Reshaping a minibinder against a bacterial cupin domain

The site on this bacterial cupin domain-containing protein poses a mixed chemical problem. Lysines, an arginine and glutamates share its strands and loops with aromatic rings, aliphatic side chains and exposed backbone. A binder must cover the nonpolar surface while providing partners for the polar groups it takes away from water.

Target sequence: MKIKTLYLKNLKKYKKFLKRDVDAIRYSSGIVVLKKGESVGEHKTEGVEEIVVVLEGEATVVIEGKKYKRLKAPSVAYIPPNVVHNVVNNSSKILKYIYITTKV

Starting design, a helical minibinder of 76 residues: NEDDFEEETKRDLKEAIRKFLKTAKPGSPDDLLKAFIRKQAREDTGSSYEFLYLAQNRGEAFRQLFIRLLREVEGE

This is the structural model for those sequences.
């Protein structure tokens, strides 16, 4: 495993940062860039837990198909294991956030 | 096959398809894509987030890549 760094300035699209079992032991991570109306897609924290760090814009976190919280940058959210969720950009600004999932 | 996907993404996707096919039900390429994405949405394999993002936001381009790599794996 090596020290890895990534500058986030001027990112225009998704960028993978850490692959579990390749770059890190337990973490998977990347930077997501969403335009107005886009989402990462509904998914479940199965066998992992997740941190979302909002760097720019505003994220709508949807839990089990219902709007949970709007998170303006700078902010962080924790999503426990076994939760179906989505991250949606319902705002007019570009949304940039880091996801970090860790194997449980 | 010219696309703007990163080479690492294509390698990771091909490996993920190879693993997926070990337990997948037979079906059309589109049936297999749907099943693949459902599995990625429920499992975090280190690249699952990327595949979900690409399927959601690069739809047709990702579909074409998936089908191409599926055929490559099936021809092994």
């Amino acid at each position: 495993m090596k020290i890895k760094t990534l500058y986030l300035k001027n990112l225009k699209k998704y960028k993978k940062f850490l692959k579990r079992d390749v770059d890190a032991i337990r973490y998977s991570s990347g930077i997501v860039v969403l335009k107005k109306g886009e989402s990462v897609g509904e998914h479940k924290t199965e066998g992992v837990e997740e941190i979302v760090v909002v760097l720019e814009g505003e994220a709508t976190v949807v839990i089990e198909g219902k709007k949970y919280k709007r998170l303006k940058a700078p902010s962080v959210a924790y999503i426990p294991p076994n939760v179906v969720h989505n991250v949606v950009n319902n705002s007019s600004k570009i949304l940039k956030y880091i996801y970090i999932t860790t194997k449980v | 096959n010219e696309d703007d996907f990163e080479e690492e993404t294509k390698r990771d996707l091909k490996e993920a398809i190879r693993k997926f096919l070990k337990t997948a039900k037979p079906g059309s390429p589109d049936d297999l894509l749907k099943a693949f994405i459902r599995k990625q949405a429920r499992e975090d394999t280190g690249s699952s987030y990327e595949f979900l993002y690409l399927a959601q936001n690069r739809g047709e381009a990702f579909r074409q890549l998936f089908i191409r790599l599926l055929r490559e794996v099936e021809g092994e």

All structures here are computer models, and all binding effects are predicted from them rather than measured. Each mutant is built from and compared with the best design so far, called the template.

1. The first mutant has asparagine in place of Asp12 and threonine in place of Ala41. Asp12, in the binder's first helix, forms salt bridges with target Lys16 and Lys19. Ala41, in its second helix, rests on target His43 and shares a backbone hydrogen bond with target Lys44. As a result of these mutations, predicted affinity decreases sharply. The mutant cannot be placed reliably on the target, so neither mutation can be singled out. The starting design remains the template.

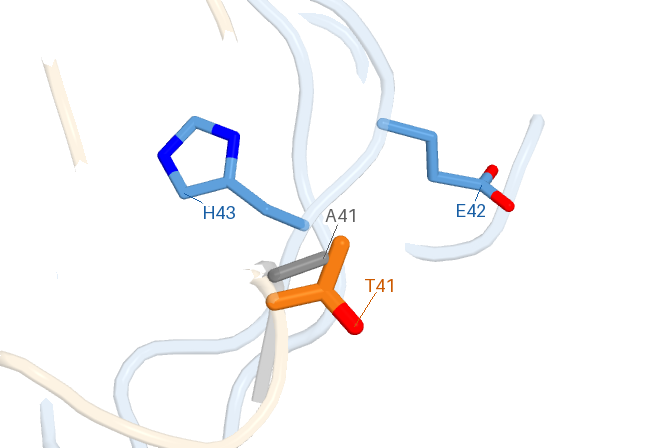
Threonine in place of Ala41 near target Glu42 and His43, with the old side chain gray, the new one orange and target residues blue. These views use one predicted model apiece and draw its polar contacts as dashes; a bond that most other predictions lack is treated as absent in the text.

2. Next comes isoleucine in place of Tyr49, in the third helix. The tyrosine lies against target Val32, Val40, His43 and Tyr99 and hydrogen bonds to target Glu50 and Tyr97. If we introduce isoleucine, what we see in the prediction is roughly steady binding. Only the packing against His43 and Tyr99 survives, so the tyrosine's other contacts may be worth less than they appear. The mutation is not kept.

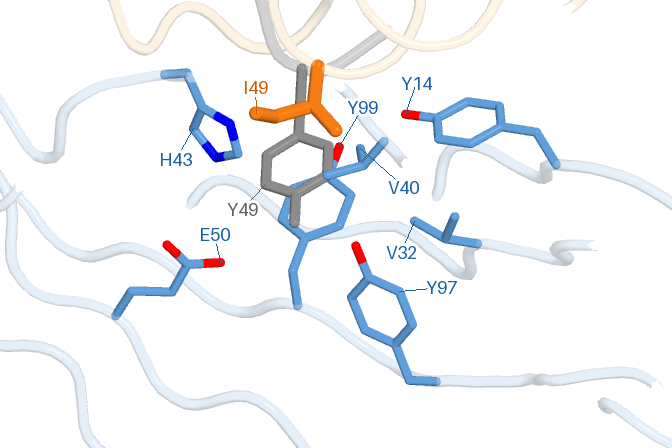
Isoleucine in place of Tyr49, among target Val32, Val40, His43, Glu50, Tyr97 and Tyr99.

3. This mutant has asparagine in place of Asp44, a loop residue that forms a salt bridge and a backbone hydrogen bond with target Arg20, touches target Val48 and hydrogen bonds to target Thr101. All told, the variant is predicted to bind more strongly. Asn44 exchanges the salt bridge and the Thr101 bond for hydrogen bonds to the backbone of target Lys44 and Glu46. An amide can donate hydrogen bonds where a carboxylate only accepts, which probably suits this stretch of backbone. This becomes the template.

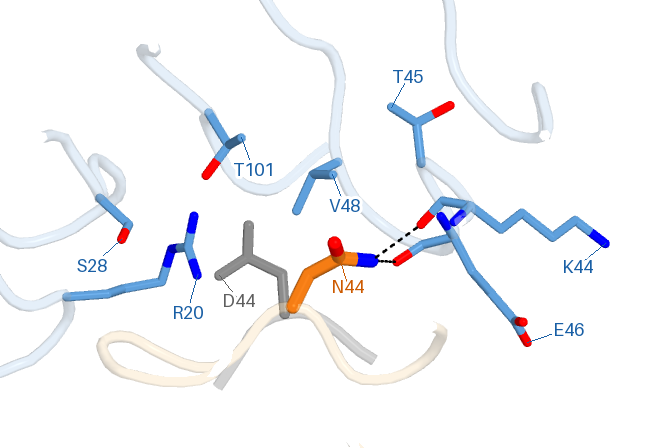
Asparagine in place of Asp44, with target Arg20, Lys44, Glu46, Val48 and Thr101.

4. Here glutamine stands in place of both Glu8 and Asp12. Both first-helix acids pair with target Lys19, and Asp12 also with target Lys16. Against the target, this makes for a far worse predicted binder. No dependable bound arrangement emerges. Removing two negative charges opposite lysines is a plausible cause, and the template keeps both acids.

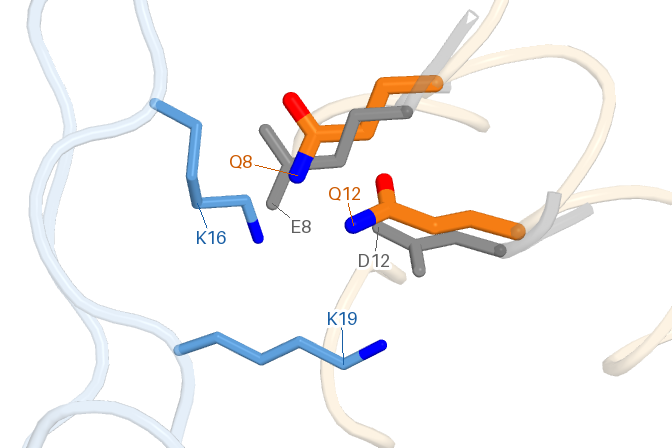
Glutamine in place of Glu8 and Asp12, with target Lys16 and Lys19.

5. Now consider glutamine in place of Tyr49, which in this template touches target Val32, Val40, His43 and Tyr99 and hydrogen bonds to target Tyr97. As a result of the mutation, computed affinity more or less holds. Gln49 still touches His43 and Tyr99 and hydrogen bonds to target His43 and Glu50. Binder Glu50 gains a backbone hydrogen bond to target Tyr14, and binder Asn57 reaches target Glu38. These gains may offset the lost ring. The template is unchanged.

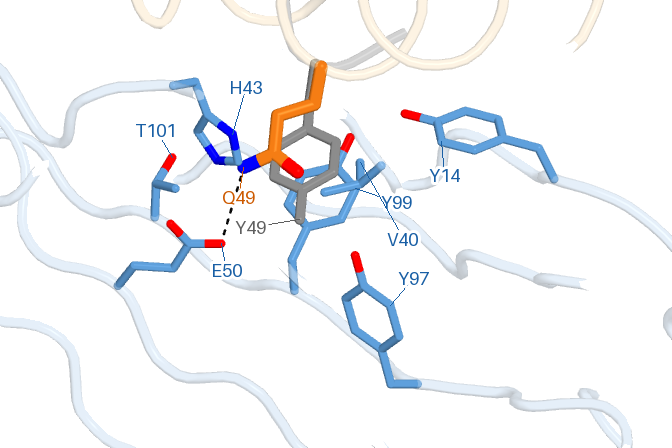
Glutamine in place of Tyr49, with target Val40, His43, Glu50, Tyr97 and Tyr99.

6. The next mutation is glutamate in place of Asn57, a third-helix residue that hydrogen bonds to the backbone of target Ser39. If we introduce it, what we can expect is much looser binding. Glu57 loses that bond and only grazes target Glu38, while binder Gln56 leaves target Val40. The carboxylate probably cannot replace the amide as a donor, and Glu38 may repel it. Asn57 stays.

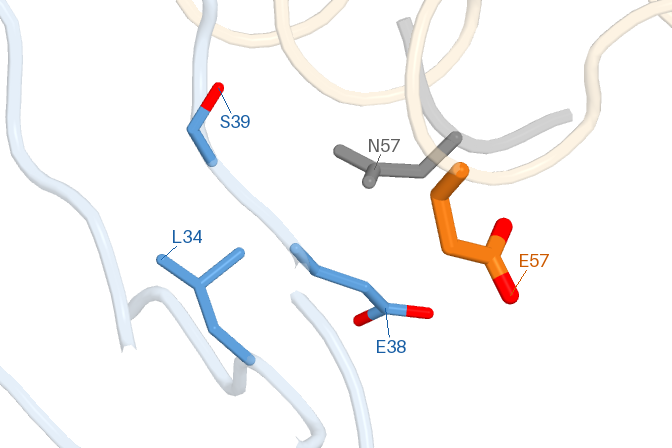
Glutamate in place of Asn57, with target Leu34, Glu38 and Ser39.

7. This mutant carries aspartate in place of Glu8, a partner of target Lys19, and asparagine in place of Asp12, a partner of target Lys16 and Lys19. All told, it is modelled to bind more weakly. Asp8 now pairs with Lys16, while Asn12 touches and hydrogen bonds to Lys19. Leaving Lys19 without a salt bridge may be the cost, although the two mutations cannot be separated. Neither is kept.

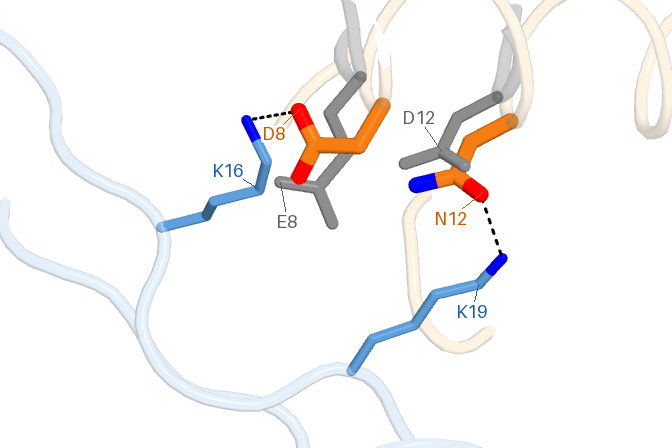
Aspartate in place of Glu8 and asparagine in place of Asp12, with target Lys16 and Lys19.

8. In the third helix, valine goes in place of Tyr53 and tyrosine in place of Gln56. Tyr53 contacts target Tyr14, Val32 and Leu34 and hydrogen bonds to the backbone of target Val33, while Gln56 covers target Val40 and Gly41. Against the target, the pair makes for a worse predicted binder. Val53 touches Tyr14, Val32 and Val40 but loses Leu34 and Val33. Tyr56 keeps the glutamine's neighbours, and binder Glu8 loses its bridge to target Lys19. Valine may be too small, or tyrosine may fit poorly. The template stands.

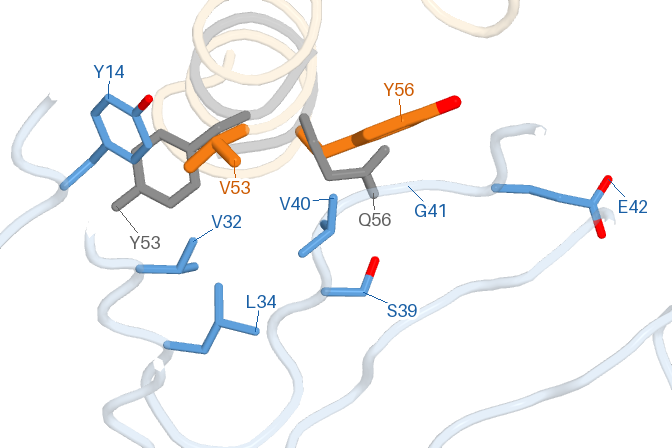
Valine in place of Tyr53 and tyrosine in place of Gln56, with target Tyr14, Val32, Leu34, Val40 and Gly41.

9. Next is leucine in place of Ala41, which sits on target His43 and bonds backbone to backbone with target Lys44. As a result, predicted affinity decreases. Leu41 still touches His43, but both it and binder Asn44 lose their hydrogen bonds to target Lys44. The added bulk probably pushes the chains apart, outweighing any relief as binder Arg42 moves away from that like-charged lysine. Ala41 stays.

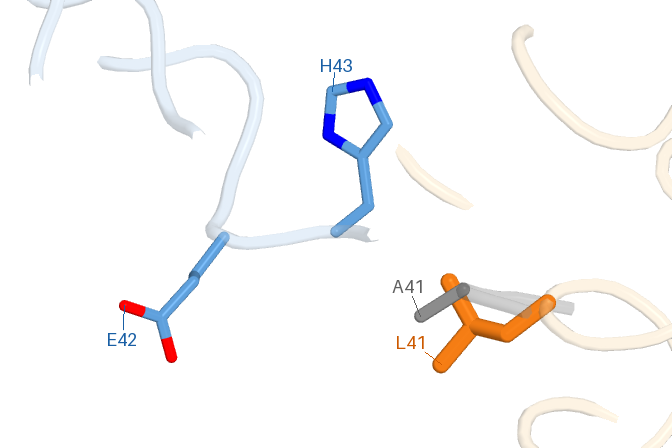
Leucine in place of Ala41, with target Glu42 and His43.

10. This mutant has methionine in place of Tyr49 and lysine in place of binder Glu50. Tyr49 contacts target Val32, Val40, His43, Tyr97 and Tyr99, while the glutamate touches target Tyr14 and pairs with target Lys16. If we introduce both, what we see is much looser computed binding. Met49 keeps only His43 and Tyr99. Lys50 stays on Tyr14 and adds a backbone hydrogen bond to it, but the salt bridge is gone. Since isoleucine and glutamine are tolerated at position 49, the charge reversal is the likelier cause, though it is not tested alone. Both are dropped.

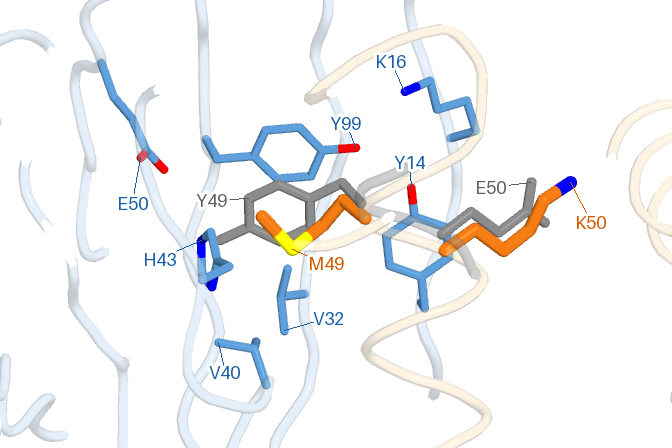
Methionine in place of Tyr49 and lysine in place of binder Glu50, with target Tyr14, Lys16, His43 and Tyr99.

11. Here phenylalanine stands in place of Tyr53, which lies on target Tyr14, Val32 and Leu34 and hydrogen bonds to the backbone of target Val33. All told, this variant is expected to bind more weakly. Phe53 keeps the packing but, lacking a hydroxyl, loses the hydrogen bond. This suggests that an aromatic ring here owes part of its value to that bond. The template is retained.

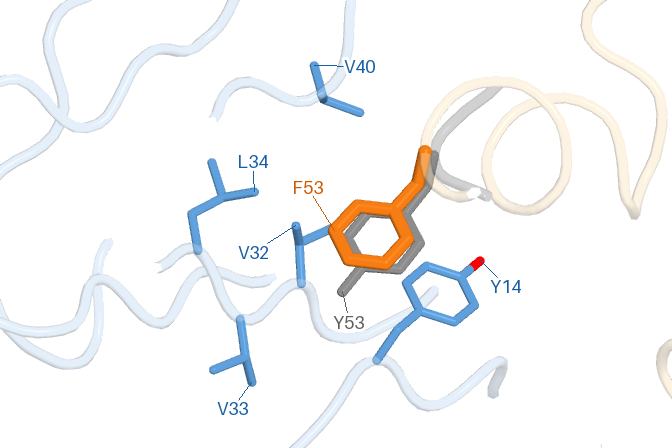
Phenylalanine in place of Tyr53, with target Tyr14, Val32, Val33 and Leu34.

12. Now take aspartate in place of Ser47, a loop residue that hydrogen bonds to target Lys16. Against the target, it makes for a worse modelled binder. Asp47 forms a salt bridge with Lys16, and binder Glu6 gains one with target Lys13, so the contacts do not explain the result. Crowding another acid beside binder Asp12 and Glu50, which already pair with Lys16, may carry a cost. Ser47 stays.

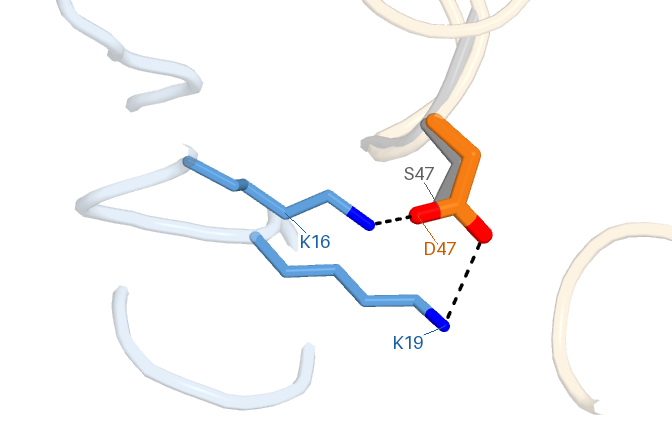
Aspartate in place of Ser47, with target Lys16 and Lys19.

13. This mutant combines asparagine in place of Gly46 with arginine in place of Tyr49. The loop glycine's backbone hydrogen bonds to target Ser28, and Tyr49 contacts target Val32, Val40, His43, Tyr97 and Tyr99. As a result of the pair, predicted affinity increases. Asn46 lies against target Lys19 and Arg20 and hydrogen bonds to Ser28 and the Arg20 backbone. Arg49 touches target Tyr14, Val40, His43 and Tyr99, hydrogen bonds to His43 and forms a salt bridge with target Glu50. Among other shifts, binder Glu6 pairs with target Lys13 and binder Asp12 releases Lys19. The gain could come from the better-filled loop, the arginine's charge pairing or both. This becomes the template.

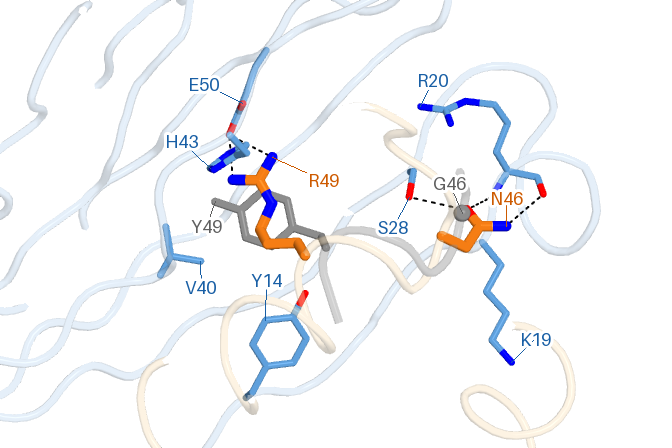
Asparagine in place of Gly46 and arginine in place of Tyr49, with target Lys19, Arg20, Ser28, His43 and Glu50.

14. Next is isoleucine in place of Tyr53, which now touches target Tyr14 and Leu34 and hydrogen bonds to the backbone of target Val33 and Val40. If we introduce isoleucine, what we see is tighter predicted binding. Ile53 gives up the hydrogen bonds and settles against target Tyr14, Val32 and Val40. Binder Gln56 gains contact with target Ser39 and Val40, while binder Arg49 stops packing against target Val40 and His43. A branched side chain larger than valine may fit this nonpolar patch well enough to need no hydrogen bond, although the valine and phenylalanine mutants come from a different template. Ile53 is carried forward.

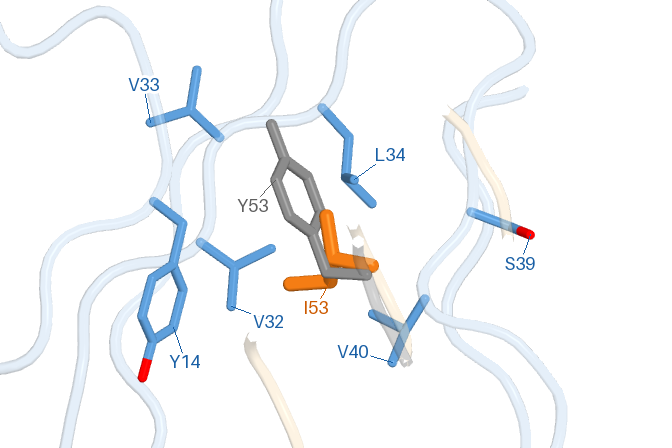
Isoleucine in place of Tyr53, with target Tyr14, Val32, Val33, Leu34 and Val40.

15. This mutant has lysine in place of Glu72, a fourth-helix residue with no lasting target contact. All told, it is predicted to bind much as the template does. Lys72 does not engage the target either, which probably explains why reversing the charge matters so little. Glu72 stays.

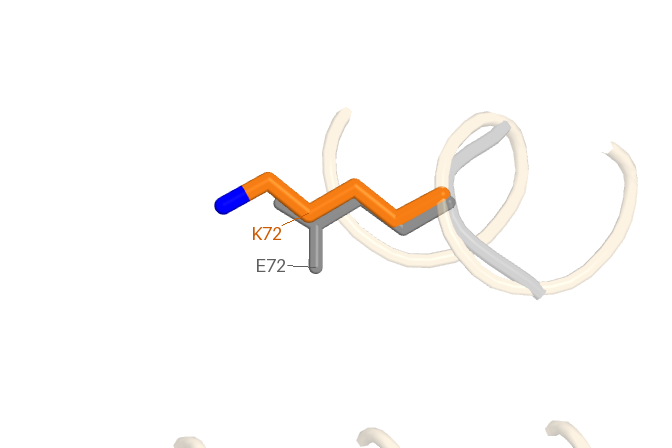
Lysine in place of Glu72, with no target residue near enough to draw.

16. Here serine goes in place of Glu6, a loop residue paired with target Lys13. Against the target, it makes for an essentially unchanged binder in the prediction. Ser6 makes no persistent contact, binder Ile53 loses target Tyr14, and binder Gln56 loses target Ser39. The salt bridge seems to add little, perhaps because water competes for both charges. The template is kept.

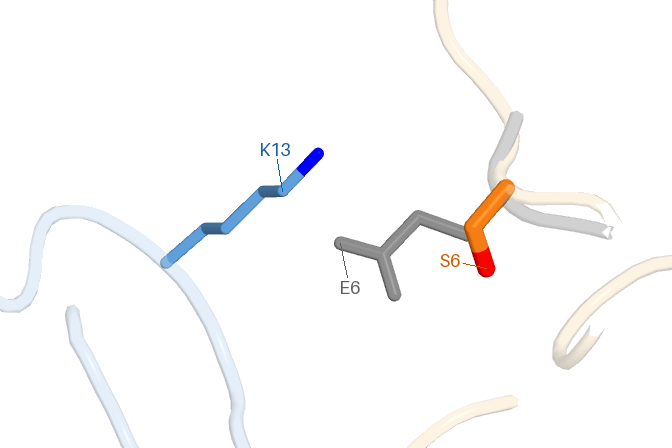
Serine in place of Glu6, with target Lys13.

The best design is mutant 14, with asparagine in place of both Asp44 and Gly46, arginine in place of Tyr49 and isoleucine in place of Tyr53. Its interface is modelled with confidence, and it is predicted to bind far better than the starting design.

Final sequence: NEDDFEEETKRDLKEAIRKFLKTAKPGSPDDLLKAFIRKQARENTNSSREFLILAQNRGEAFRQLFIRLLREVEGE

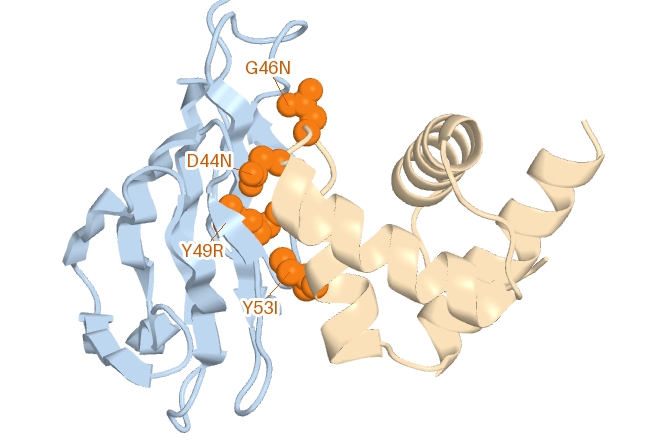
The final complex, with the target pale blue, the binder pale orange and the side chains that differ from the start as orange spheres.

For this target, the predictions favor a binder that follows the exposed backbone closely. That means a small residue at binder position 41, against target His43, and neutral amides at 44 and 57. They also favor asparagine at 46 together with arginine at 49, reaching target Ser28 and Glu50 respectively, although position 49 tolerates quite different side chains. Alongside that pair, isoleucine is preferred to tyrosine at 53, on the patch formed by target Tyr14, Val32 and Val40.

The predictions also support keeping the binder's acids at 8, 12 and 50, near target Lys16 and Lys19, though that evidence comes only from double mutants. They disfavor bulk at 41, phenylalanine for tyrosine at 53, and added negative charge at 57 or 47, even when the latter forms a salt bridge.